Designing a minibinder against a DUF3291 protein

The target is a DUF3291 domain-containing protein from Actinomycetes, and the sequence used may be one domain of it. The binder is a helical miniprotein of 94 residues.

Target sequence: MSGEYHLAQANILYAVDSLKSETLADFHELALKIDAMARAAPGFVFRLESLFDLPEDPYMLNISVWEDMATLREFTYRGEHAGSLRIRRKWFKPPRGAPSVLWWLPVGSLPDVGESMARLDLLNAKGPTQEAFTFRRAFPPPVTGKD

Starting binder: MRRYPFESEAERRADELIDRLVERLGLSSEDDSRLEAFFMASGGFAERLFAGAREAIEDLKEFVEYILNRSPERARNREELMRIFEELLREARQ

Here is the predicted structure of the unmutated complex.
């Protein structure tokens, strides 16, 4: 069996107001640009932005899949994102737990909201492990034939 | 357990600064992740920080204060821990 894996990433953003509010309008314009840049970046495989406009606790979950760590890091570090912290505070509350999580995903699989939230929960509960980690505390892909 | 090569000197310096902050301020693994995400959220933040851009310095300062205030124990020691932060930032910017 091939030992090929893609790198999955998810990040969670808690909004200061309804995702449909005028307050978030500028962010949605930026989000369209970010989505286009991700889809055009070397190593891009998949992206899903999920919006949960709950009355008291609106949030977004961004999920993406990349061919490897290097391509995700390149996009993340060089990509134009939400700008400075002052601009981000216009739209988002400070992160509650770990703001993002990485995990290895078998080629041919795609993550969904459920799996992505479970990986984030695992990172929050145990810290970085082979199953859920961060750029600074990363793990190599699983050994061939497992999982 | 593994670190990937840095794309720039600023990224390397930022990674080293985060290591020192986590160690010296007694921060959690969760806080390590918060700092990582903070530096990655804005393209060129590390570059602006190490170039001395005042807005970047103030943004990091505010974020570290937020992190410290999440723990009652660290909040109680905030004055001392912020002094340590200022020292580490000063050293990292040289």
């Amino acid at each position: 069996m091939s030992g090929e894996y893609h790198l999955a990433q998810a990040n969670i953003l808690y909004a200061v107001d309804s995702l449909k509010s005028e307050t978030l309008a500028d962010f949605h314009e930026l989000a369209l640009k970010i989505d286009a840049m991700a889809r055009a970046a070397p190593g891009f495989v998949f992206r899903l932005e999920s919006l949960f406009d709950l009355p008291e606790d609106p949030y977004m979950l961004n999920i993406s899949v990349w061919e490897d760590m290097a391509t995700l890091r390149e996009f993340t570090y060089r990509g134009e994102h939400a700008g400075s912290l002052r601009i981000r505070r216009k739209w988002f509350k400070p992160p509650r737990g770990a703001p993002s999580v990485l995990w290895w995903l078998p080629v041919g699989s795609l993550p969904d909201v459920g799996e992505s939230m479970a990986r984030l929960d695992l990172l929050n509960a145990k810290g970085p492990t082979q199953e859920a980690f961060t750029f600074r505390r990363a793990f190599p892909p699983p050994v061939t034939g497992k999982d | 357990m593994r670190r990937y090569p840095f794309e720039s000197e600023a990224e390397r310096r930022a990674d080293e600064l985060i290591d020192r902050l986590v160690e010296r301020l007694g921060l959690s693994s969760e806080d390590d992740s918060r700092l990582e995400a903070f530096f990655m959220a804005s393209g060129g933040f590390a570059e602006r920080l190490f170039a001395g851009a005042r807005e970047a310095i103030e943004d990091l300062k505010e974020f570290v204060e937020y992190i410290l205030n999440r723990s009652p124990e660290r909040a109680r020691n905030r004055e001392e821990l912020m002094r340590i932060f200022e020292e580490l930032l000063r050293e990292a910017r040289q």

The target's site includes a helical stretch with R73 and Y77, another with L85 and R89, a proline-rich loop from P94 to P99, and a loop from T134 to P140 that carries R136 and R137.

All structures and outcomes here are computed, with each effect judged by comparing predicted interfaces, and none is measured. Every round makes substitutions in the binder and is compared with the baseline, the best design up to that point.

Problem 1. The binder's E30 and A37, both in helix 2, rest against target G97 and P99 respectively. What do E30G and A37Q do together?

Solution. They are predicted to weaken binding, and the baseline stays. Q37 still meets P99, but G30 has no lasting contact. Glycine removes a side chain and tends to destabilize helices, which may explain the result, though glutamine could contribute.

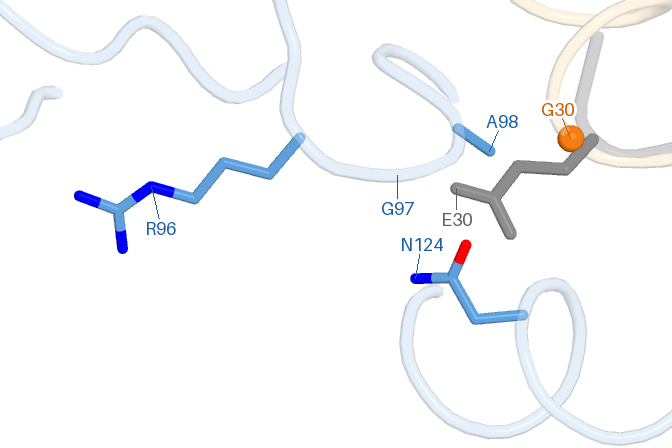
E30G near target R96, G97, A98 and N124, with the old side chain gray, the new one orange and target residues blue. Only one of the repeated predictions is pictured each time, with dashes for its possible hydrogen bonds; a bond that most other predictions lack is treated as absent in the text.

Problem 2. Binder I18, in helix 1, lies against target R136, and E62, in helix 4, forms a salt bridge with target R89. What follows from I18N with E62D?

Solution. The predicted loss is large, and both are discarded. The variant cannot be placed reliably on the target, so its contacts are unknown. Asparagine gives up nonpolar surface and aspartate shortens the acid's reach, and either might be responsible.

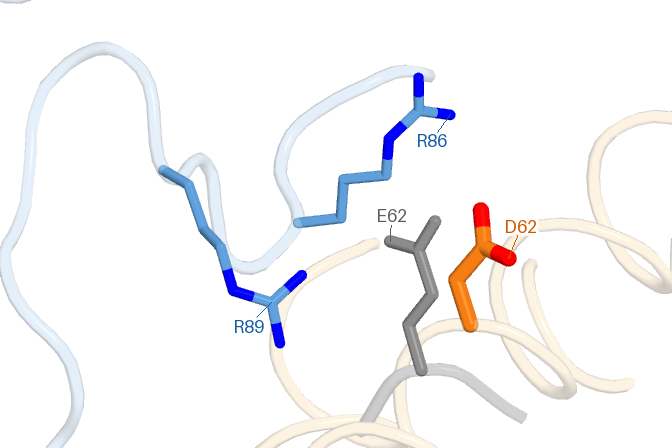
E62D with target R86 and R89.

Problem 3. In the binder's N-terminal loop, R2 makes a backbone hydrogen bond with target A138. E7 pairs with target R78 but sits near the like-charged E74. How do R2F and E7N fare?

Solution. The pair is predicted to strengthen binding and enters the baseline. F2 keeps the backbone bond and adds contact with target A138, F139 and P140, while N7 only grazes target R73, E74 and Y77. Binder E11 gains a salt bridge to R73, and binder R3 settles against target R136. An aromatic ring plausibly suits the nonpolar patch, but this round cannot divide the credit.

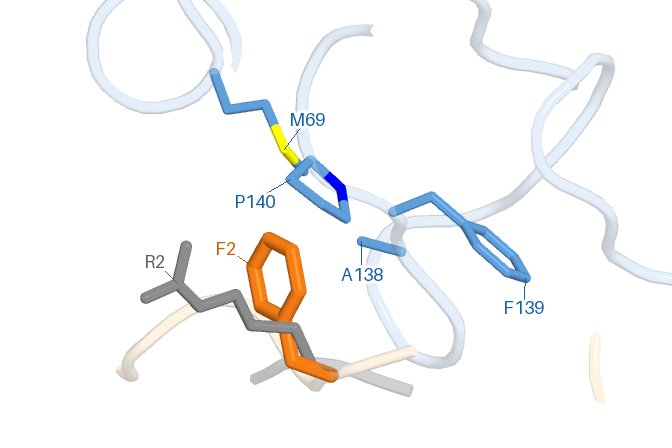
R2F with target M69, A138, F139 and P140.

Problem 4. Binder E30 touches target G97 and has no salt bridge. What happens with E30V?

Solution. This is a predicted gain, and V30 is kept. Valine touches both G97 and target N124, and binder S42 and F45 now reach target L85. A compact nonpolar side chain probably fits here better than an acid, while still offering the surface that glycine lacked.

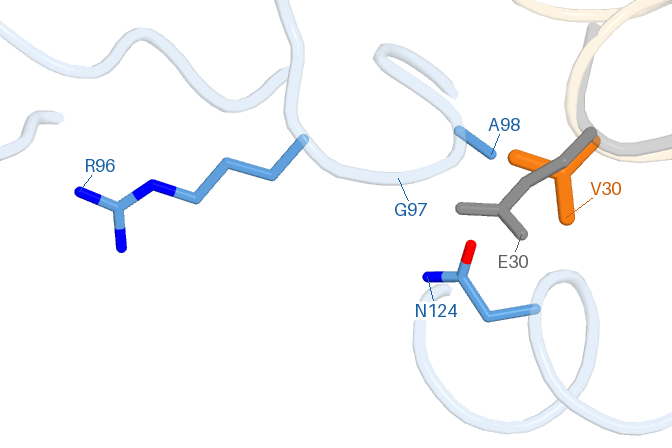
E30V with target R96, G97, A98 and N124.

Problem 5. Binder D32, in helix 2, forms salt bridges with target R136 and R137. What is the effect of D32E?

Solution. Predicted binding is essentially unchanged, so D32 stays. Glutamate keeps those bridges and leans on R136, while binder D19 loses its bridge to R137 and some contacts near target L85 lapse. Either acid appears able to serve here.

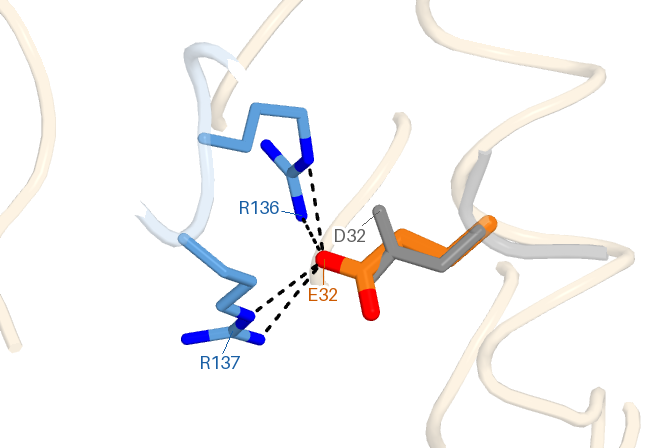
D32E with target R136 and R137.

Problem 6. At the binder's N-terminus, M1 touches target R137 and F139. R3 lies against target R136, close to its positive charge and that of R137. What comes of M1L with R3D?

Solution. The combination is predicted to be harmful and is dropped. L1 keeps methionine's contacts, but D3 finds no stable partner, and binder Y4 loses a backbone bond to target F135. Opposite charge brings no salt bridge, perhaps because aspartate is too short, though leucine is not ruled out as the cause.

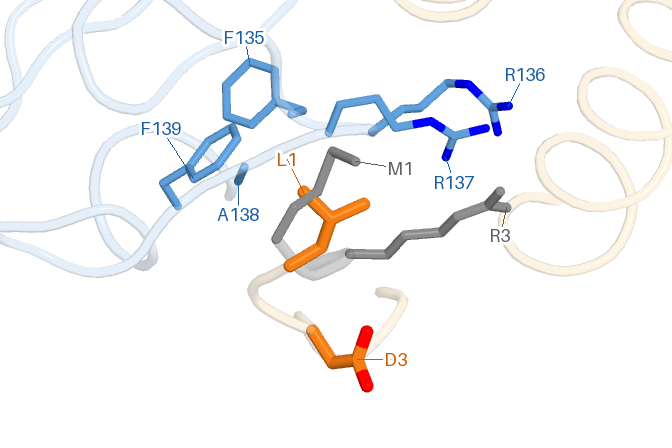
M1L and R3D with the target loop from F135 to F139.

Problem 7. Binder Y4, in the N-terminal loop, touches target M69, A70 and R73 and shares a backbone bond with F135. D15, in helix 1, holds target R136 by a salt bridge and a hydrogen bond. How do Y4W and D15Y compare?

Solution. A predicted loss leaves the baseline in place. W4 retains only M69 and R73. Y15 still meets R136 and adds a hydrogen bond to R73, but cannot form the salt bridge. The missing charge, a poor fit for the larger tryptophan, or both could be to blame.

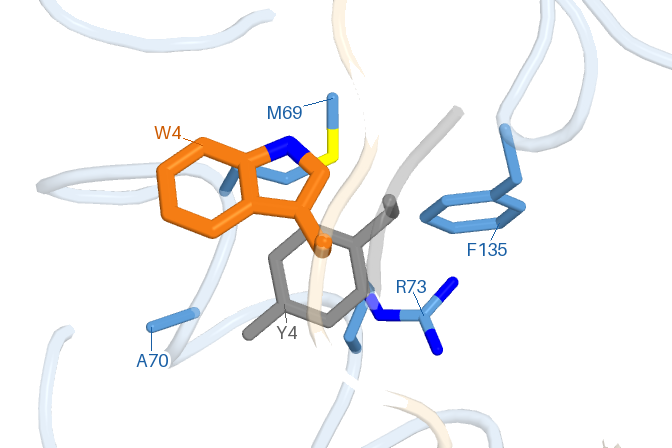
Y4W with target M69, A70, R73 and F135.

Problem 8. Binder S33, in helix 2, sits against target A98, while F50, in helix 3, has no persistent target contact. What do S33A and F50M bring?

Solution. Together they are predicted to be helpful, and both are carried forward. A33 still touches A98, and M50 stays off the target. Elsewhere, binder R3 gains a hydrogen bond to the backbone of target R136, while binder Y4, A41 and S42 lose hydrogen bonds. These contacts do not explain the gain, although alanine's preference for helices may help.

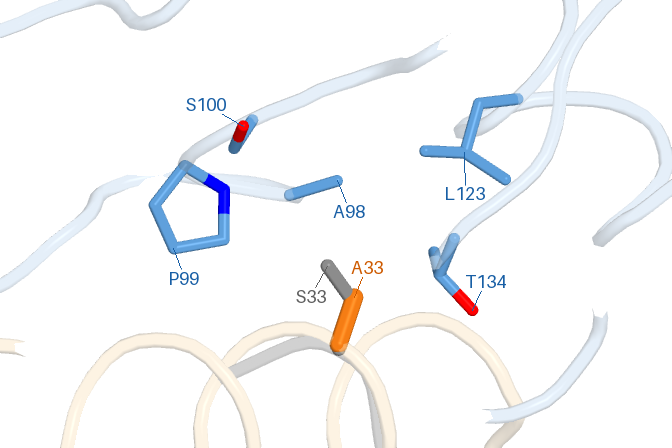
S33A with target A98, P99, S100, L123 and T134.

Problem 9. Binder F6, in the N-terminal loop, only brushes target R73. What does F6P do?

Solution. Proline is predicted to strengthen binding and joins the baseline. It has no lasting target contact itself, but binder Y4 regains its backbone bond with target F135 and rests against that residue. Binder M40 reaches R73, while a few other contacts fade. Proline restricts the backbone, so it may hold the loop in a useful shape.

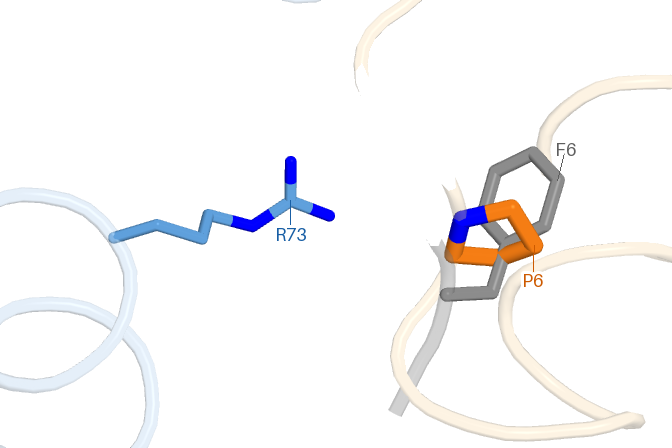
F6P beside target R73.

Problem 10. Binder E36, in helix 2, nestles against target T134, F135 and R136 and hydrogen-bonds to the backbone of the latter two. What is the result of E36R?

Solution. Binding is predicted to weaken sharply, so E36 stays. No dependable arrangement of the complex emerges. Glutamate can accept hydrogen bonds from backbone NH groups, whereas arginine's side chain cannot, and it would also bring positive charge next to R136.

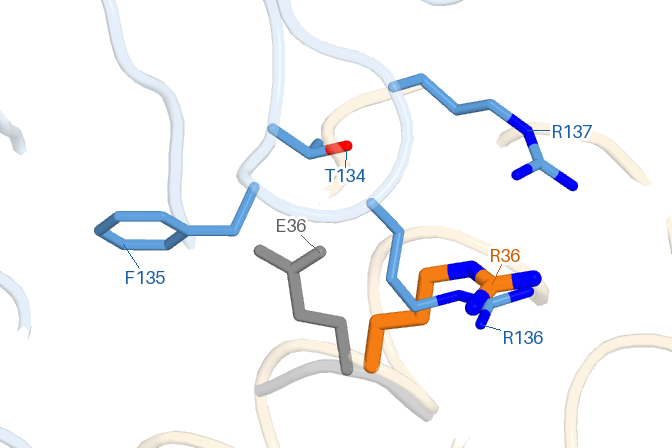
E36R, laid onto the baseline's pose, with target T134, F135, R136 and R137.

Problem 11. Binder R3 still lies against target R136, with the like-charged R137 nearby. How does R3Y fare?

Solution. The substitution is predicted to be harmful and is not kept. Y3 has no consistent target contact, and the backbone bond between binder Y4 and target F135 disappears. As with aspartate, replacing the arginine coincides with a looser loop. Its long, flexible side chain may supply contact that outweighs any repulsion.

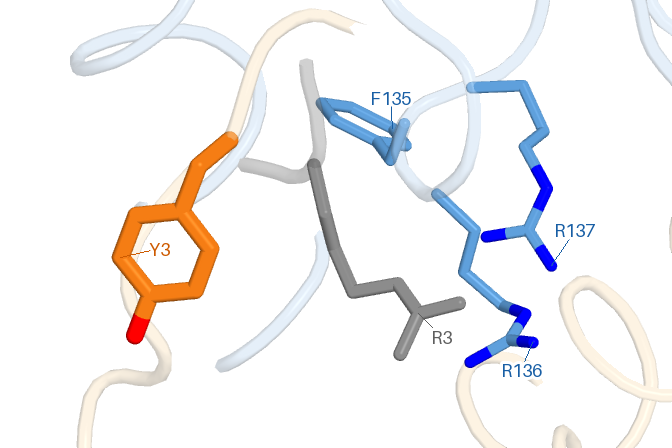
R3Y with target F135, R136 and R137.

Problem 12. Binder I18 touches target R136. Y66, in helix 4, lies against target P94 and hydrogen-bonds to the backbone of P95. What follows from I18Y with Y66N?

Solution. The result is a large predicted loss, and neither is adopted. Y18 still touches R136, but N66 no longer engages the target, and binder F2 loses target F139 and P140. Asparagine probably lacks the reach and ring surface to meet the prolines, though the bulkier Y18 may also disturb the fit.

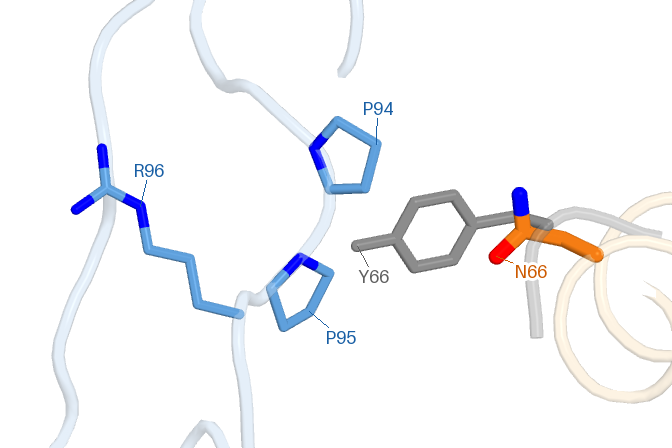
Y66N with target P94, P95 and R96.

Problem 13. Binder E36 bonds to the backbone of target F135 and R136, and E62 pairs with target R89. What happens with E36F and E62Q?

Solution. They are predicted to weaken binding greatly, and the baseline holds. F36 touches F135 and R136 without the hydrogen bonds, and Q62 loses hold of R89. Nonpolar contact seems a poor replacement for these polar interactions, but the cost cannot be split between the positions.

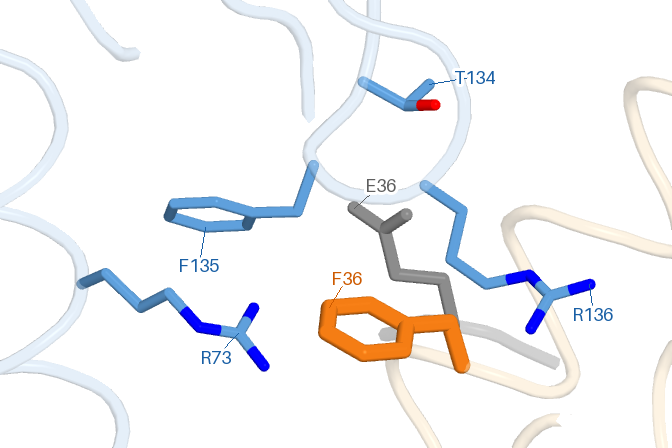
E36F with target R73, T134, F135 and R136.

Problem 14. Binder F2 covers target A138, F139 and P140 and shares a backbone bond with A138. What does F2R, a return to the starting residue, do?

Solution. It gives a predicted loss, so F2 remains. R2 loses those contacts and sits near the positive charge of target R136, and binder Y4 slips from target A70 and F135. Because this substitution stands alone, it supports the inference that phenylalanine contributed to the gain in round 3.

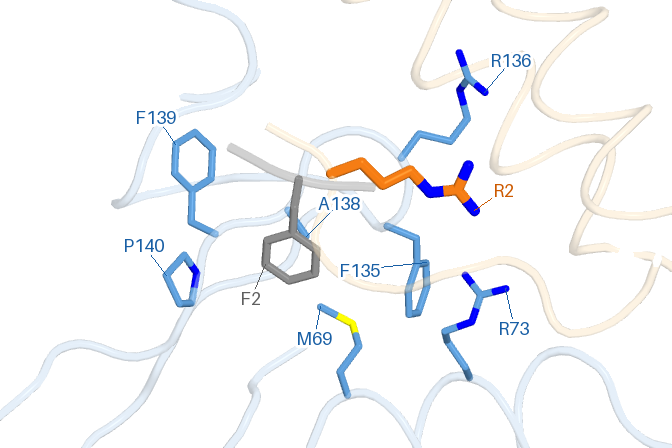
F2R with target M69, R73, R136, A138, F139 and P140.

Problem 15. Binder Y4 touches target M69, A70, R73 and F135, and E36 bonds to the target backbone at F135 and R136. What comes of Y4L with E36L?

Solution. The pair is predicted to be very harmful and is set aside. The binder's position becomes too uncertain to read contacts. Leucine cannot make glutamate's side-chain hydrogen bonds, which fits the other losses at position 36, although removing the tyrosine ring may add to the damage.

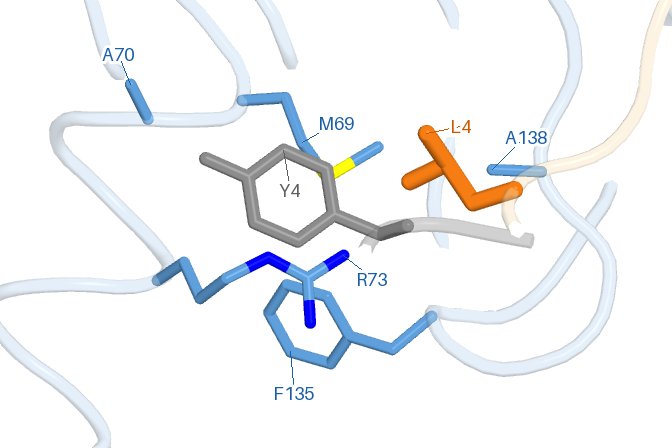
Y4L with target M69, A70, R73, F135 and A138.

Problem 16. Binder A37, in helix 2, rests against target P99. What is the effect of A37S?

Solution. Serine is predicted to be harmless but offers no clear gain, so alanine stays. S37 keeps the contact with P99, suggesting that either small side chain fits.

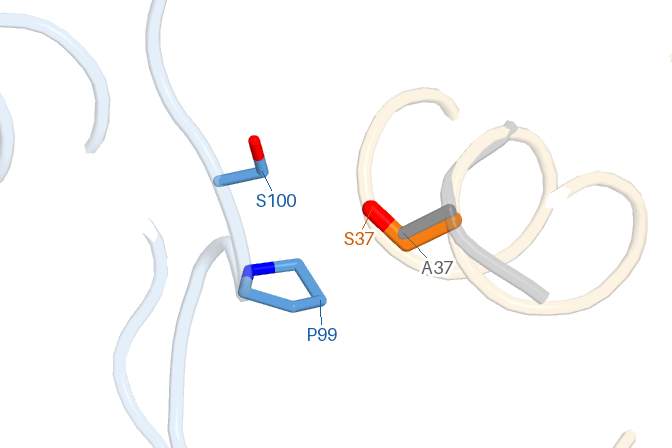
A37S with target P99 and S100.

Problem 17. Binder D15 holds target R136 through a salt bridge and a hydrogen bond involving the backbone. How does D15I fare?

Solution. Isoleucine is predicted to weaken binding and is rejected. The hydrogen bond survives but the salt bridge goes, and binder Y4 loses its hold on target F135. Together with the earlier tyrosine variant, this suggests that negative charge matters at position 15.

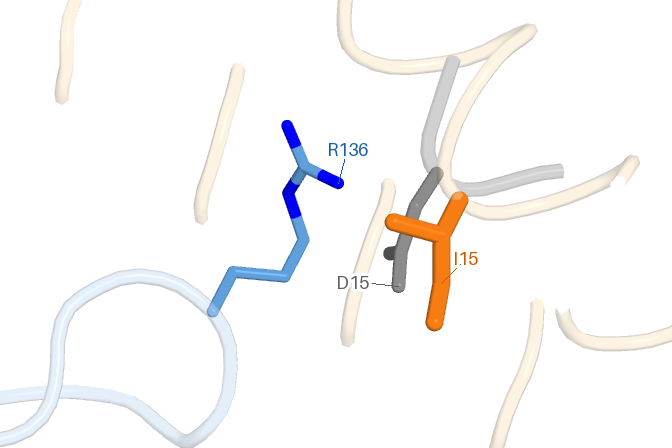
D15I beside target R136.

The best design overall is the baseline from round 9, carrying R2F, F6P, E7N, E30V, S33A and F50M. Its interface is modelled with confidence, and it is predicted to bind far better than the starting design.

Final binder: MFRYPPNSEAERRADELIDRLVERLGLSSVDDARLEAFFMASGGFAERLMAGAREAIEDLKEFVEYILNRSPERARNREELMRIFEELLREARQ

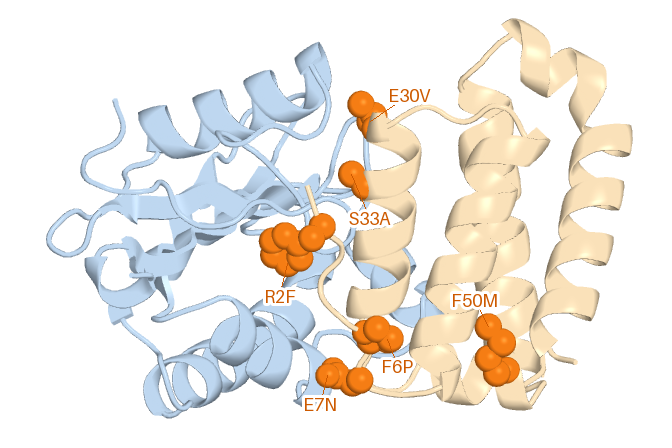
The whole final complex, with the target pale blue, the binder pale orange and side chains that differ from the start shown as orange spheres.

The predictions favor acidic side chains around target R136 and R137. Binder E36 has the strongest support, since every variant replacing it shows a large predicted loss. D15 is also favored, position 32 accepts either acid, and D19 adds salt bridges but is never varied.

In the binder's N-terminal loop, the predictions favor phenylalanine at position 2 against target A138 to P140, arginine at 3 despite its charge, and proline at 6. Along the target's proline-rich loop, they favor valine at binder position 30 and a small residue at 37. Binder Y4, I18, E62 and Y66 are sensible to keep, and N7, A33 and M50 accompany gains, but all of that evidence comes from paired substitutions.

The changes to avoid, as modelled, are removing the acid at binder position 15 or 36, putting arginine at 2, and replacing R3 on charge grounds alone. Glycine at 30 and shorter side chains at 62 or 66 also call for caution.